# Minibinder mutations at the TOM20 interface

The target was the mitochondrial import receptor subunit TOM20 from Orbiliaceae.

Target sequence: MQTSQIITASAVTAVALTLAYALYFDHRRRHDADFRKSLARERRKHARAQKAEVEAEVENQKSQLRAAVMAANEEGYPEGVEEREAYFMNEVAMGESLLSLGETKAVDAALCFYKALKVYPDPPNLIGIYEKTVPKHVLDILGQAIALGDSSILSSEPIE

Starting binder: MASAGDLMPLLFEIFEMLERAAASDDDEEIERELPEALERFEKVIKAIKDRDDDDGEREILAQARSAFRFLLLFAFRFDRRKKEKRERERER

Backbone model:
Amino acid sequence: MQTSQIITASAVTAVALTLAYALYFDHRRRHDADFRKSLARERRKHARAQKAEVEAEVENQKSQLRAAVMAANEEGYPEGVEEREAYFMNEVAMGESLLSLGETKAVDAALCFYKALKVYPDPPNLIGIYEKTVPKHVLDILGQAIALGDSSILSSEPIE
Amino acid sequence: MASAGDLMPLLFEIFEMLERAAASDDDEEIERELPEALERFEKVIKAIKDRDDDDGEREILAQARSAFRFLLLFAFRFDRRKKEKRERERER
């Protein structure tokens, strides 16, 4: 049996379908002036809705981050020498793994790096390492987590 | 531009630097070497980001992740040792 012929025919079919879809979509887009005018109106409507959705998502993300930081601090951190090292290594390994999954896991990765920071002997030195090795968008979230953790100190001492 | 073959020796140098530092009792030597290892690691990360995809990229990424974890473990242990030394000196 022509197994190589079947594989080749399947690949040609897939390419042909992809090209046909692309050509159909391009053809419709170029030759529909009324579609373009309608699309422009929908883009403006969607831009306003998208802005409102983004603002709500940012606030939701901040609320989720706050809850996670408070839960981690309430759960506490190990105090034993070997336990702190193991916790540190586990959290940085998990954070690195989540970074490889992309932006959808950025908050989860930042939380891992936050928890690792909480058990590190000299936090400013670790922050320096993070600044050279962790993507900027995750560093921004980490900064928010650190600020949220500092605001929890308000329950015991005044600030500013 | 650096190739995949050029980045592996840099990663091995980072491992070698960290192993020498781990065997050292001289904190001043470690204070000089650890930032240099970190700087070399930063250069590797940037070089990986600037590369075209090729067959060596998965191997490089695996080794870079291993180097990252080793760097952080060493930094943790070194900073802990420095903190403990400072605390003992203040208790005299």

All structures and binding outcomes here were computed rather than measured.

## Along the binder's third helix

The first mutant combined Leu73→Arg and Phe74→Asp. Leu73 had rested against the target's Glu85 and Met89, while Phe74 had no lasting contact. The model said the pair strengthened the interface, and this mutant became the reference. In a shifted pose, Arg73 touched only Met89, and Asp74 made no steady contact. Polar side chains may have suited these positions near an acidic surface, but neither mutation was tested alone.

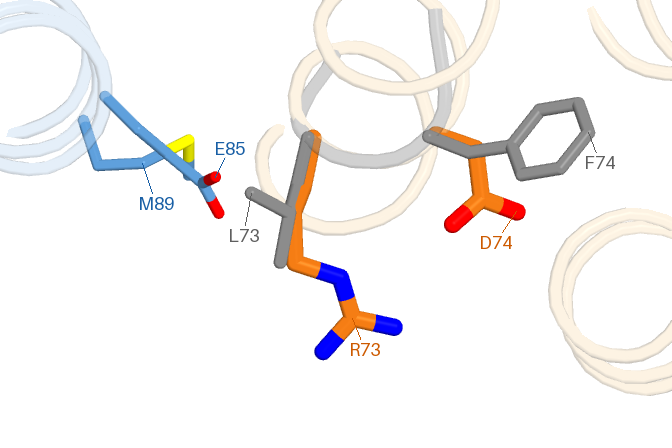
Leu73→Arg and Phe74→Asp with target Glu85 and Met89 (old side chains gray, new ones orange, target residues blue). These views use one predicted model apiece and draw its polar contacts as dashes; only those that persist from model to model count as bonds in the text.

The second mutant carried Phe76→Val and Asp79→Met. Phe76 had nestled among target Arg84, Glu85, Phe88, Tyr120 and Pro121, and Asp79 had hydrogen-bonded to target Tyr120 and Asn125. With both mutations, the complex was expected to be far less stable. No reliable binding pose emerged. Valine was probably too small to replace the ring, and methionine could not reproduce the carboxylate's hydrogen bonds.

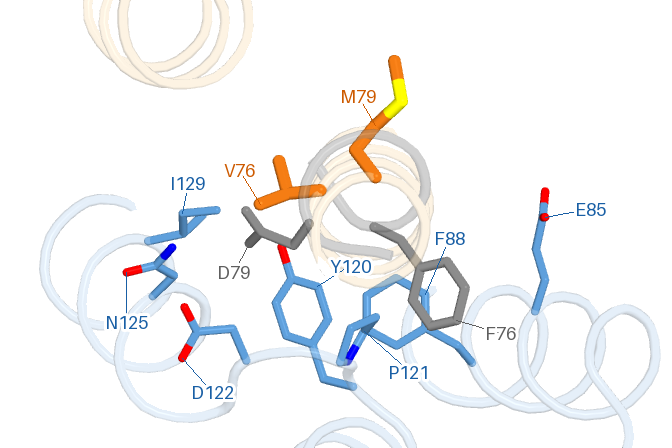
Phe76→Val and Asp79→Met, laid onto the reference pose near target Phe88, Tyr120, Pro121 and Asn125.

## Around the target's Glu85 and Glu96

The third mutant brought together Phe68→Lys, Ala75→Lys and Arg80→Glu. Phe68 had contacted target Glu96, Phe113 and Thr133, and the backbone of Ala75 had hydrogen-bonded to target Tyr120. Arg80 had lain on target Val81 and Pro121 while pairing with Glu85. The predicted affinity trailed far behind the reference's. In a different pose, Lys68 formed a salt bridge with Glu96, Glu80 formed one with target Arg84, and Lys75 reached target Asn125 and Ile129. These new contacts apparently could not replace the aromatic packing and the original charge pair.

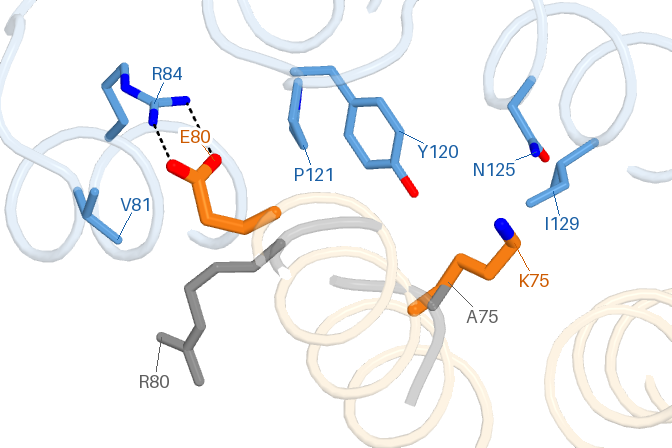
Arg80→Glu and Ala75→Lys near target Arg84, Tyr120 and Asn125, with the old binder laid onto the new pose.

The fourth mutant replaced three arginines through Arg65→Lys, Arg77→Tyr and Arg80→Tyr. Arg65 had formed a salt bridge with target Glu96, and the other two with target Glu85. This binder, by prediction, plausibly bound much worse. The pose shifted, and Lys65 hydrogen-bonded to target Ser100 instead. Tyr77 still touched Glu85, and Tyr80 still touched target Val81 and Pro121. All three salt bridges were gone, a likely cost against an acidic helix.

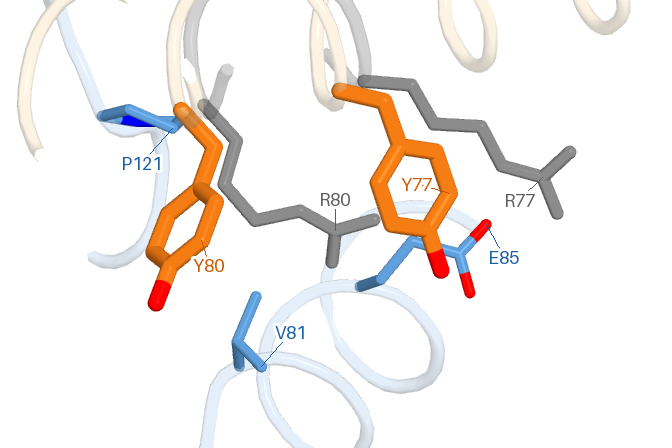
Arg77→Tyr and Arg80→Tyr beside target Val81, Glu85 and Pro121.

The fifth mutant introduced Arg51→Met, Arg69→Tyr and Phe76→Tyr. Arg51 had sat in a loop without steady target contact, Arg69 had touched target Ala93, and Phe76 had occupied the site between target Phe88 and Pro121. The modelled grip tightened, and this mutant became the reference. With a shift in pose, Tyr69 covered target Met89 as well as Ala93, while Met51 made no lasting contact. Tyr76 kept most of the old ring's packing and added a hydrogen bond to the backbone of target Glu85. Either tyrosine could have helped, the first by covering more nonpolar surface and the second by fixing its ring in place.

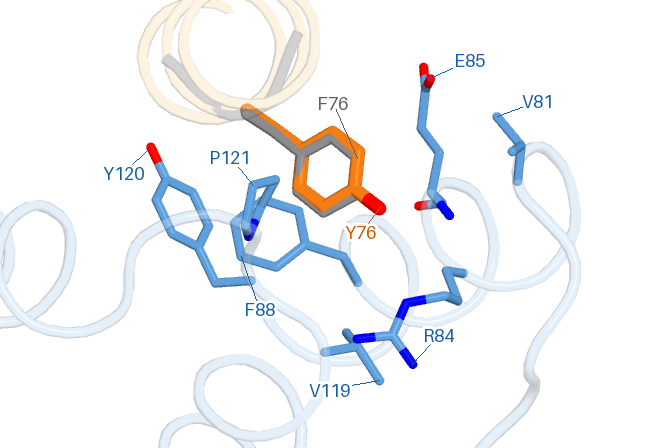
Phe76→Tyr among target Arg84, Glu85, Phe88, Tyr120 and Pro121.

## Near the target's Tyr120–Asp122 loop

The sixth mutant paired Arg73→Phe with Asp79→Lys. Arg73 had leaned on target Met89. Asp79 had hydrogen-bonded to target Tyr120 and Asn125, despite lying near the like charge of Asp122. The model said the pair greatly weakened the interface, and it found no dependable pose. Lysine might have complemented Asp122, but it cannot accept hydrogen bonds as aspartate does. That loss, or the bulky ring at position 73, may have been responsible.

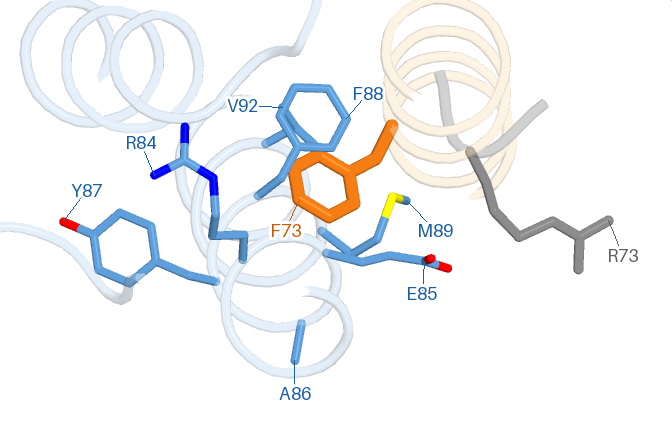
Arg73→Phe, laid onto the reference pose near target Glu85, Phe88 and Met89.

The seventh mutant contained Ala47→Gly, Phe78→His and Lys83→Ala. Of the old residues, only Lys83 had steadily touched the target, at Pro121. Once these mutations were made, the complex was predicted to be less stable. Ala83 only grazed Pro121, and Gly47 and His78 formed no regular contacts. Shortening the lysine probably cost some packing, and glycine may also have destabilized the binder's second helix.

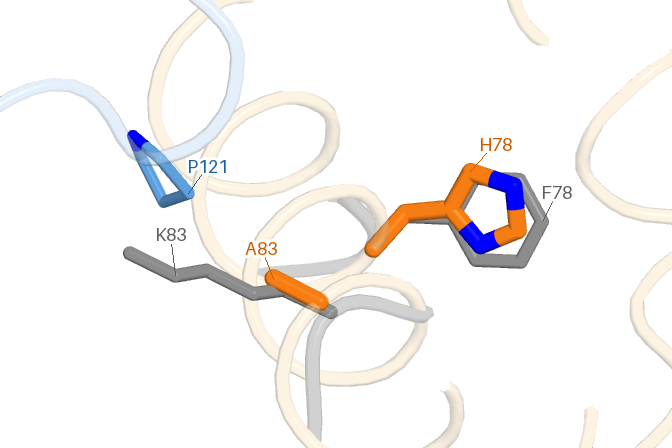
Lys83→Ala and Phe78→His, shown with target Pro121.

## The binder's aromatic side chains

The eighth mutant joined Phe68→Tyr with Tyr76→Phe. Phe68 had lain against target Glu96, Phe113 and Thr133, and Tyr76 had hydrogen-bonded to the target's Glu85 backbone. The computed affinity fell far short of the reference's. The binder adopted a different pose, with Tyr68 touching only Thr133. Phe76 filled the usual site without the hydrogen bond. Adding a hydroxyl beside the nonpolar Phe113 and removing one that had a partner could both have hurt.

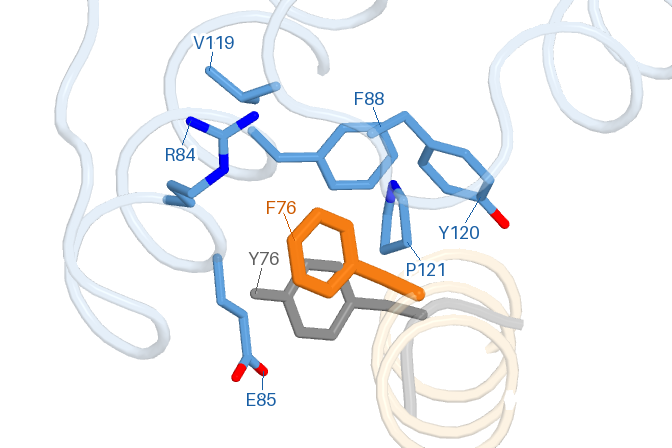
Tyr76→Phe near target Glu85, Phe88 and Tyr120, with the old binder laid onto the new pose.

The ninth mutant repeated Phe68→Tyr and Tyr76→Phe and added Leu71→Phe. Unlike the two interface rings, Leu71 had made no steady target contact. Predicted binding was much poorer than the reference's. No pose could be assigned with confidence, so there were no contacts to interpret. The extra ring at position 71 offered no apparent rescue.

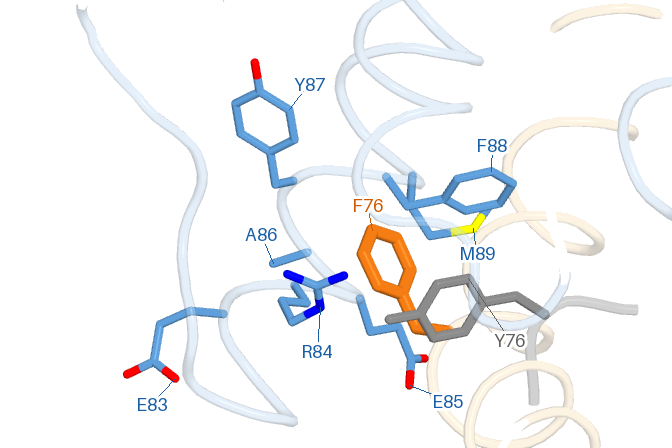
Tyr76→Phe, laid onto the reference pose along target Arg84, Glu85 and Phe88.

The tenth mutant combined Tyr69→Leu and Tyr76→Phe. Tyr69 had covered target Met89 and Ala93, and Tyr76 had bonded to the target's Glu85 backbone. The predicted grip loosened sharply. In a shifted pose, Leu69 touched target Val92 and Ala93, while Phe76 kept the ring packing. The missing hydrogen bond was again a suspect, although this mutant alone could not separate the two mutations.

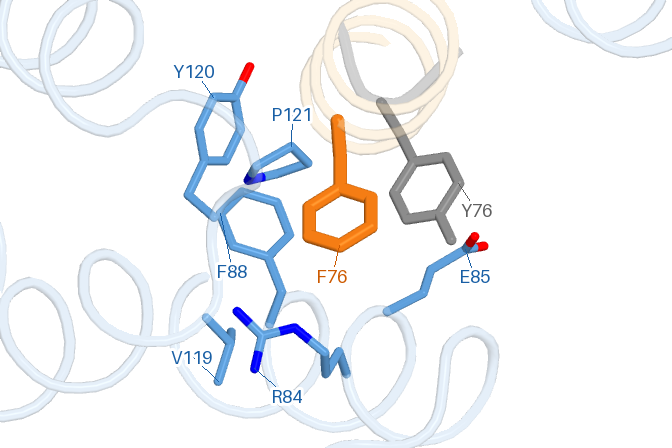
Tyr76→Phe among target Glu85, Phe88 and Pro121, with the old binder laid onto the new pose.

The eleventh mutant carried Leu71→Phe and Tyr76→Phe. Only Tyr76 had contacted the target consistently, at Glu85, Phe88, Tyr120 and Pro121. According to the model, the interface became far weaker, and no trustworthy pose remained. Phe68 was intact here, so a large loss did not require changing it. The lost hydroxyl or crowding at position 71 might have been the cause.

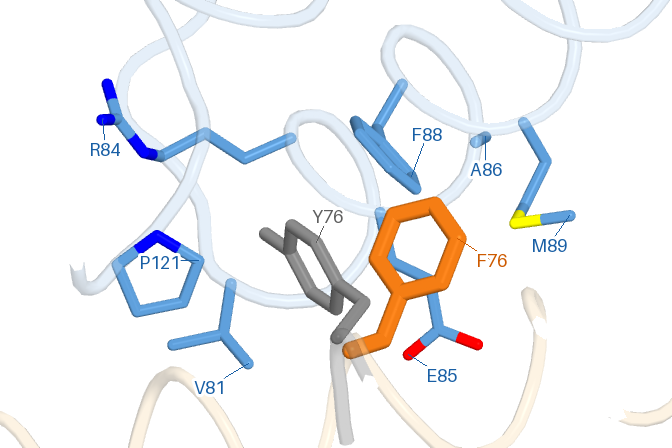
Tyr76→Phe, laid onto the reference pose near target Glu85, Phe88 and Pro121.

## The centre of the interface and its flanks

The twelfth mutant made Leu72→Ser, Asp79→Leu and Arg80→Met. Leu72 had sat against target Phe88, Val92 and Ile129. Asp79 had bonded to target Tyr120 and Asn125, and Arg80 had touched target Val81 and Pro121. The resulting complex was expected to be much less stable. Ser72 retained only Phe88, Leu79 packed without hydrogen bonds, and Met80 retained only Pro121. The binder's Phe68 gained target Val92, but its Ile45, Ala75 and Lys83 all lost contacts. Thinning the hydrophobic centre while removing polar anchors probably unsettled the wider interface.

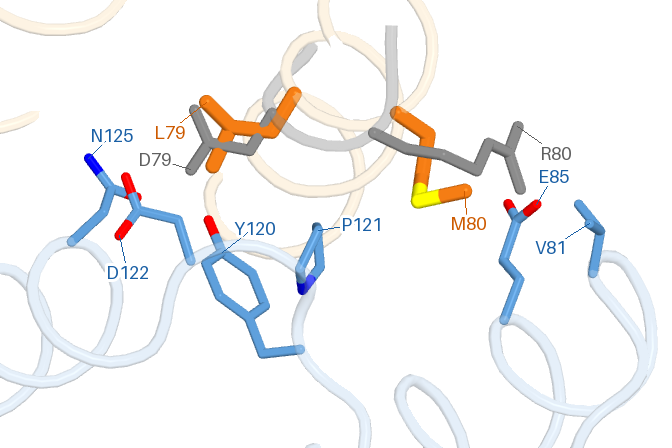
Asp79→Leu and Arg80→Met near target Val81, Tyr120, Pro121 and Asn125.

The thirteenth mutant paired Tyr76→Phe with Arg77→Asn. Both old residues had held target Glu85, Tyr76 through a hydrogen bond to its backbone and Arg77 through a salt bridge. The modelled affinity lay far below that of the reference, and no credible pose was obtained. Neither replacement could supply the original interaction, so the binder probably lost two holds on one glutamate.

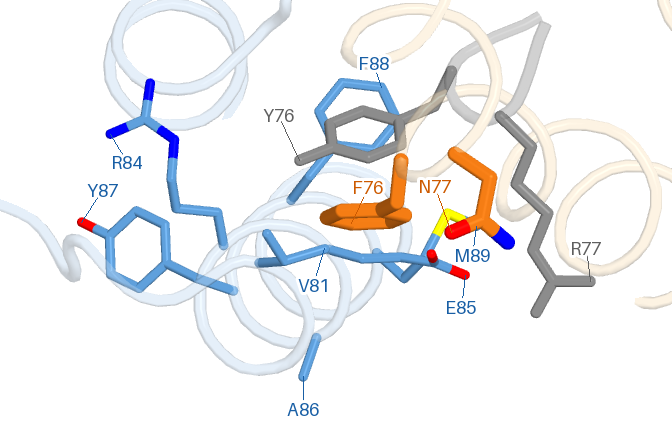
Tyr76→Phe and Arg77→Asn, laid onto the reference pose near target Arg84, Glu85 and Phe88.

The fourteenth mutant combined Tyr69→Leu and Arg73→Lys. Both old residues had touched target Met89, and Tyr69 had also covered Ala93. The prediction was that this binder plausibly bound about as well as the reference, which was retained. Leu69 met target Val92 and Ala93, Lys73 stayed on Met89, and the binder's Arg65 gained a hydrogen bond to target Ser97. Leucine's tolerance here suggested that Tyr76→Phe had caused most of the tenth mutant's loss, unless Lys73 was compensating.

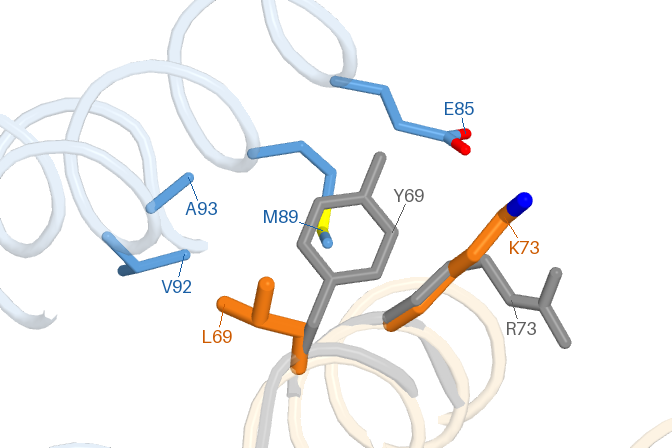
Tyr69→Leu and Arg73→Lys beside target Met89, Val92 and Ala93.

The fifteenth mutant introduced Arg65→His, Phe68→Val and Tyr76→Ile. Arg65 had paired with target Glu96, Phe68 had reached target Phe113 and Thr133, and Tyr76 had filled the site beside target Phe88. The computed grip slackened greatly, leaving no well-defined pose. Histidine is shorter than arginine and mostly uncharged, and the branched side chains probably covered too little of the space the rings had filled.

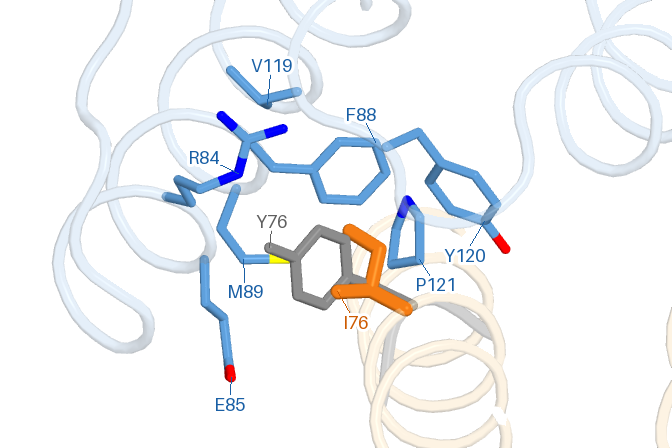
Tyr76→Ile, laid onto the reference pose among target Glu85, Phe88, Tyr120 and Pro121.

The sixteenth mutant carried Phe41→Leu, Leu72→Ala and Tyr76→Phe. Phe41, on the binder's second helix, had touched target Thr133. Leu72 had contacted target Phe88, Val92 and Ile129, and Tyr76 had bonded to the target's Glu85 backbone. The model indicated a much weaker interface. The pose shifted, with Leu41 just brushing Ile129, Ala72 touching target Phe88 and Tyr120, and Phe76 lacking the hydrogen bond. The binder's Leu38 and Glu42 lost their contacts, while its Ile45 and Lys49 reached target Lys132 and its Leu61 reached Thr133. The smaller side chains probably let the helices settle into a poorer fit.

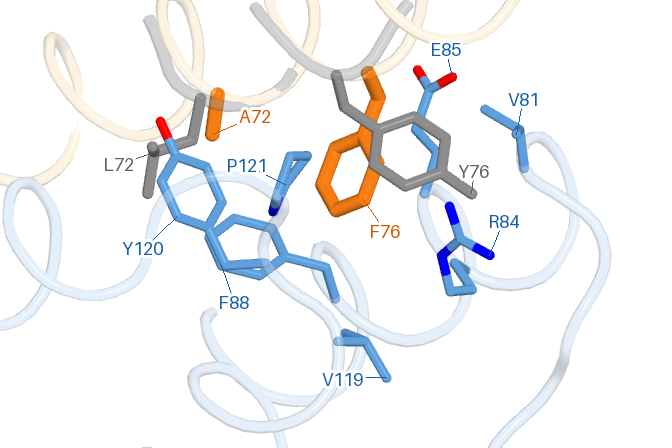
Tyr76→Phe and Leu72→Ala near target Glu85, Phe88 and Tyr120, with the old binder laid onto the new pose.

## What TOM20 wanted from a binder

The best design was the fifth mutant, carrying Leu73→Arg, Phe74→Asp, Arg51→Met, Arg69→Tyr and Phe76→Tyr. Its interface was modelled confidently, and its predicted binding was far better than the starting binder's.

Final binder: MASAGDLMPLLFEIFEMLERAAASDDDEEIERELPEALERFEKVIKAIKDMDDDDGEREILAQARSAFYFLLRDAYRFDRRKKEKRERERER

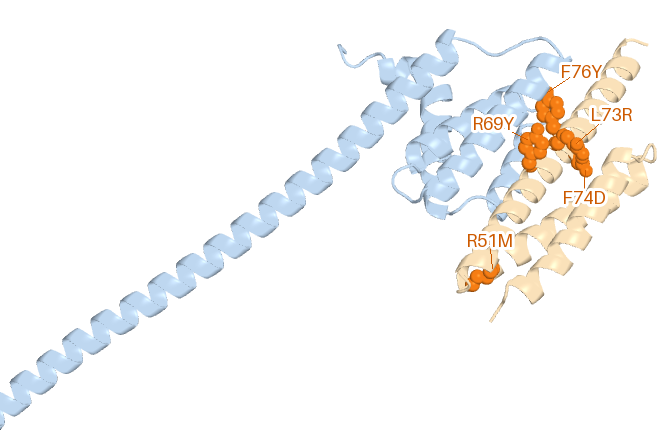
The whole final complex, with the target pale blue, the binder pale orange and side chains that differ from the start as orange spheres.

Because mutations always came in groups, the preferences at single positions were inferences. The predictions most consistently favored tyrosine at binder position 76, with its ring among target Phe88, Tyr120 and Pro121 and its hydroxyl on the Glu85 backbone. They also favored a hydrophobic centre of binder Phe68 and Leu72 against target Phe88, Val92, Phe113 and Ile129. The binder's Leu38, Phe41, Glu42 and Ile45 backed this up along target Ile129, Lys132 and Thr133.

Around that centre, the predictions favored binder Arg65 and Arg77 opposite target Glu96 and Glu85, and binder Asp79 bonded to target Tyr120 and Asn125. Long side chains, the binder's Arg80 and Lys83, suited target Pro121. Binder positions 69 and 73 were more forgiving, with leucine and lysine together serving about as well as tyrosine and arginine. The predictions argued against shrinking the central side chains, adding a hydroxyl at position 68, removing the one at 76, or giving up the salt bridges and Asp79's hydrogen bonds for nonpolar packing.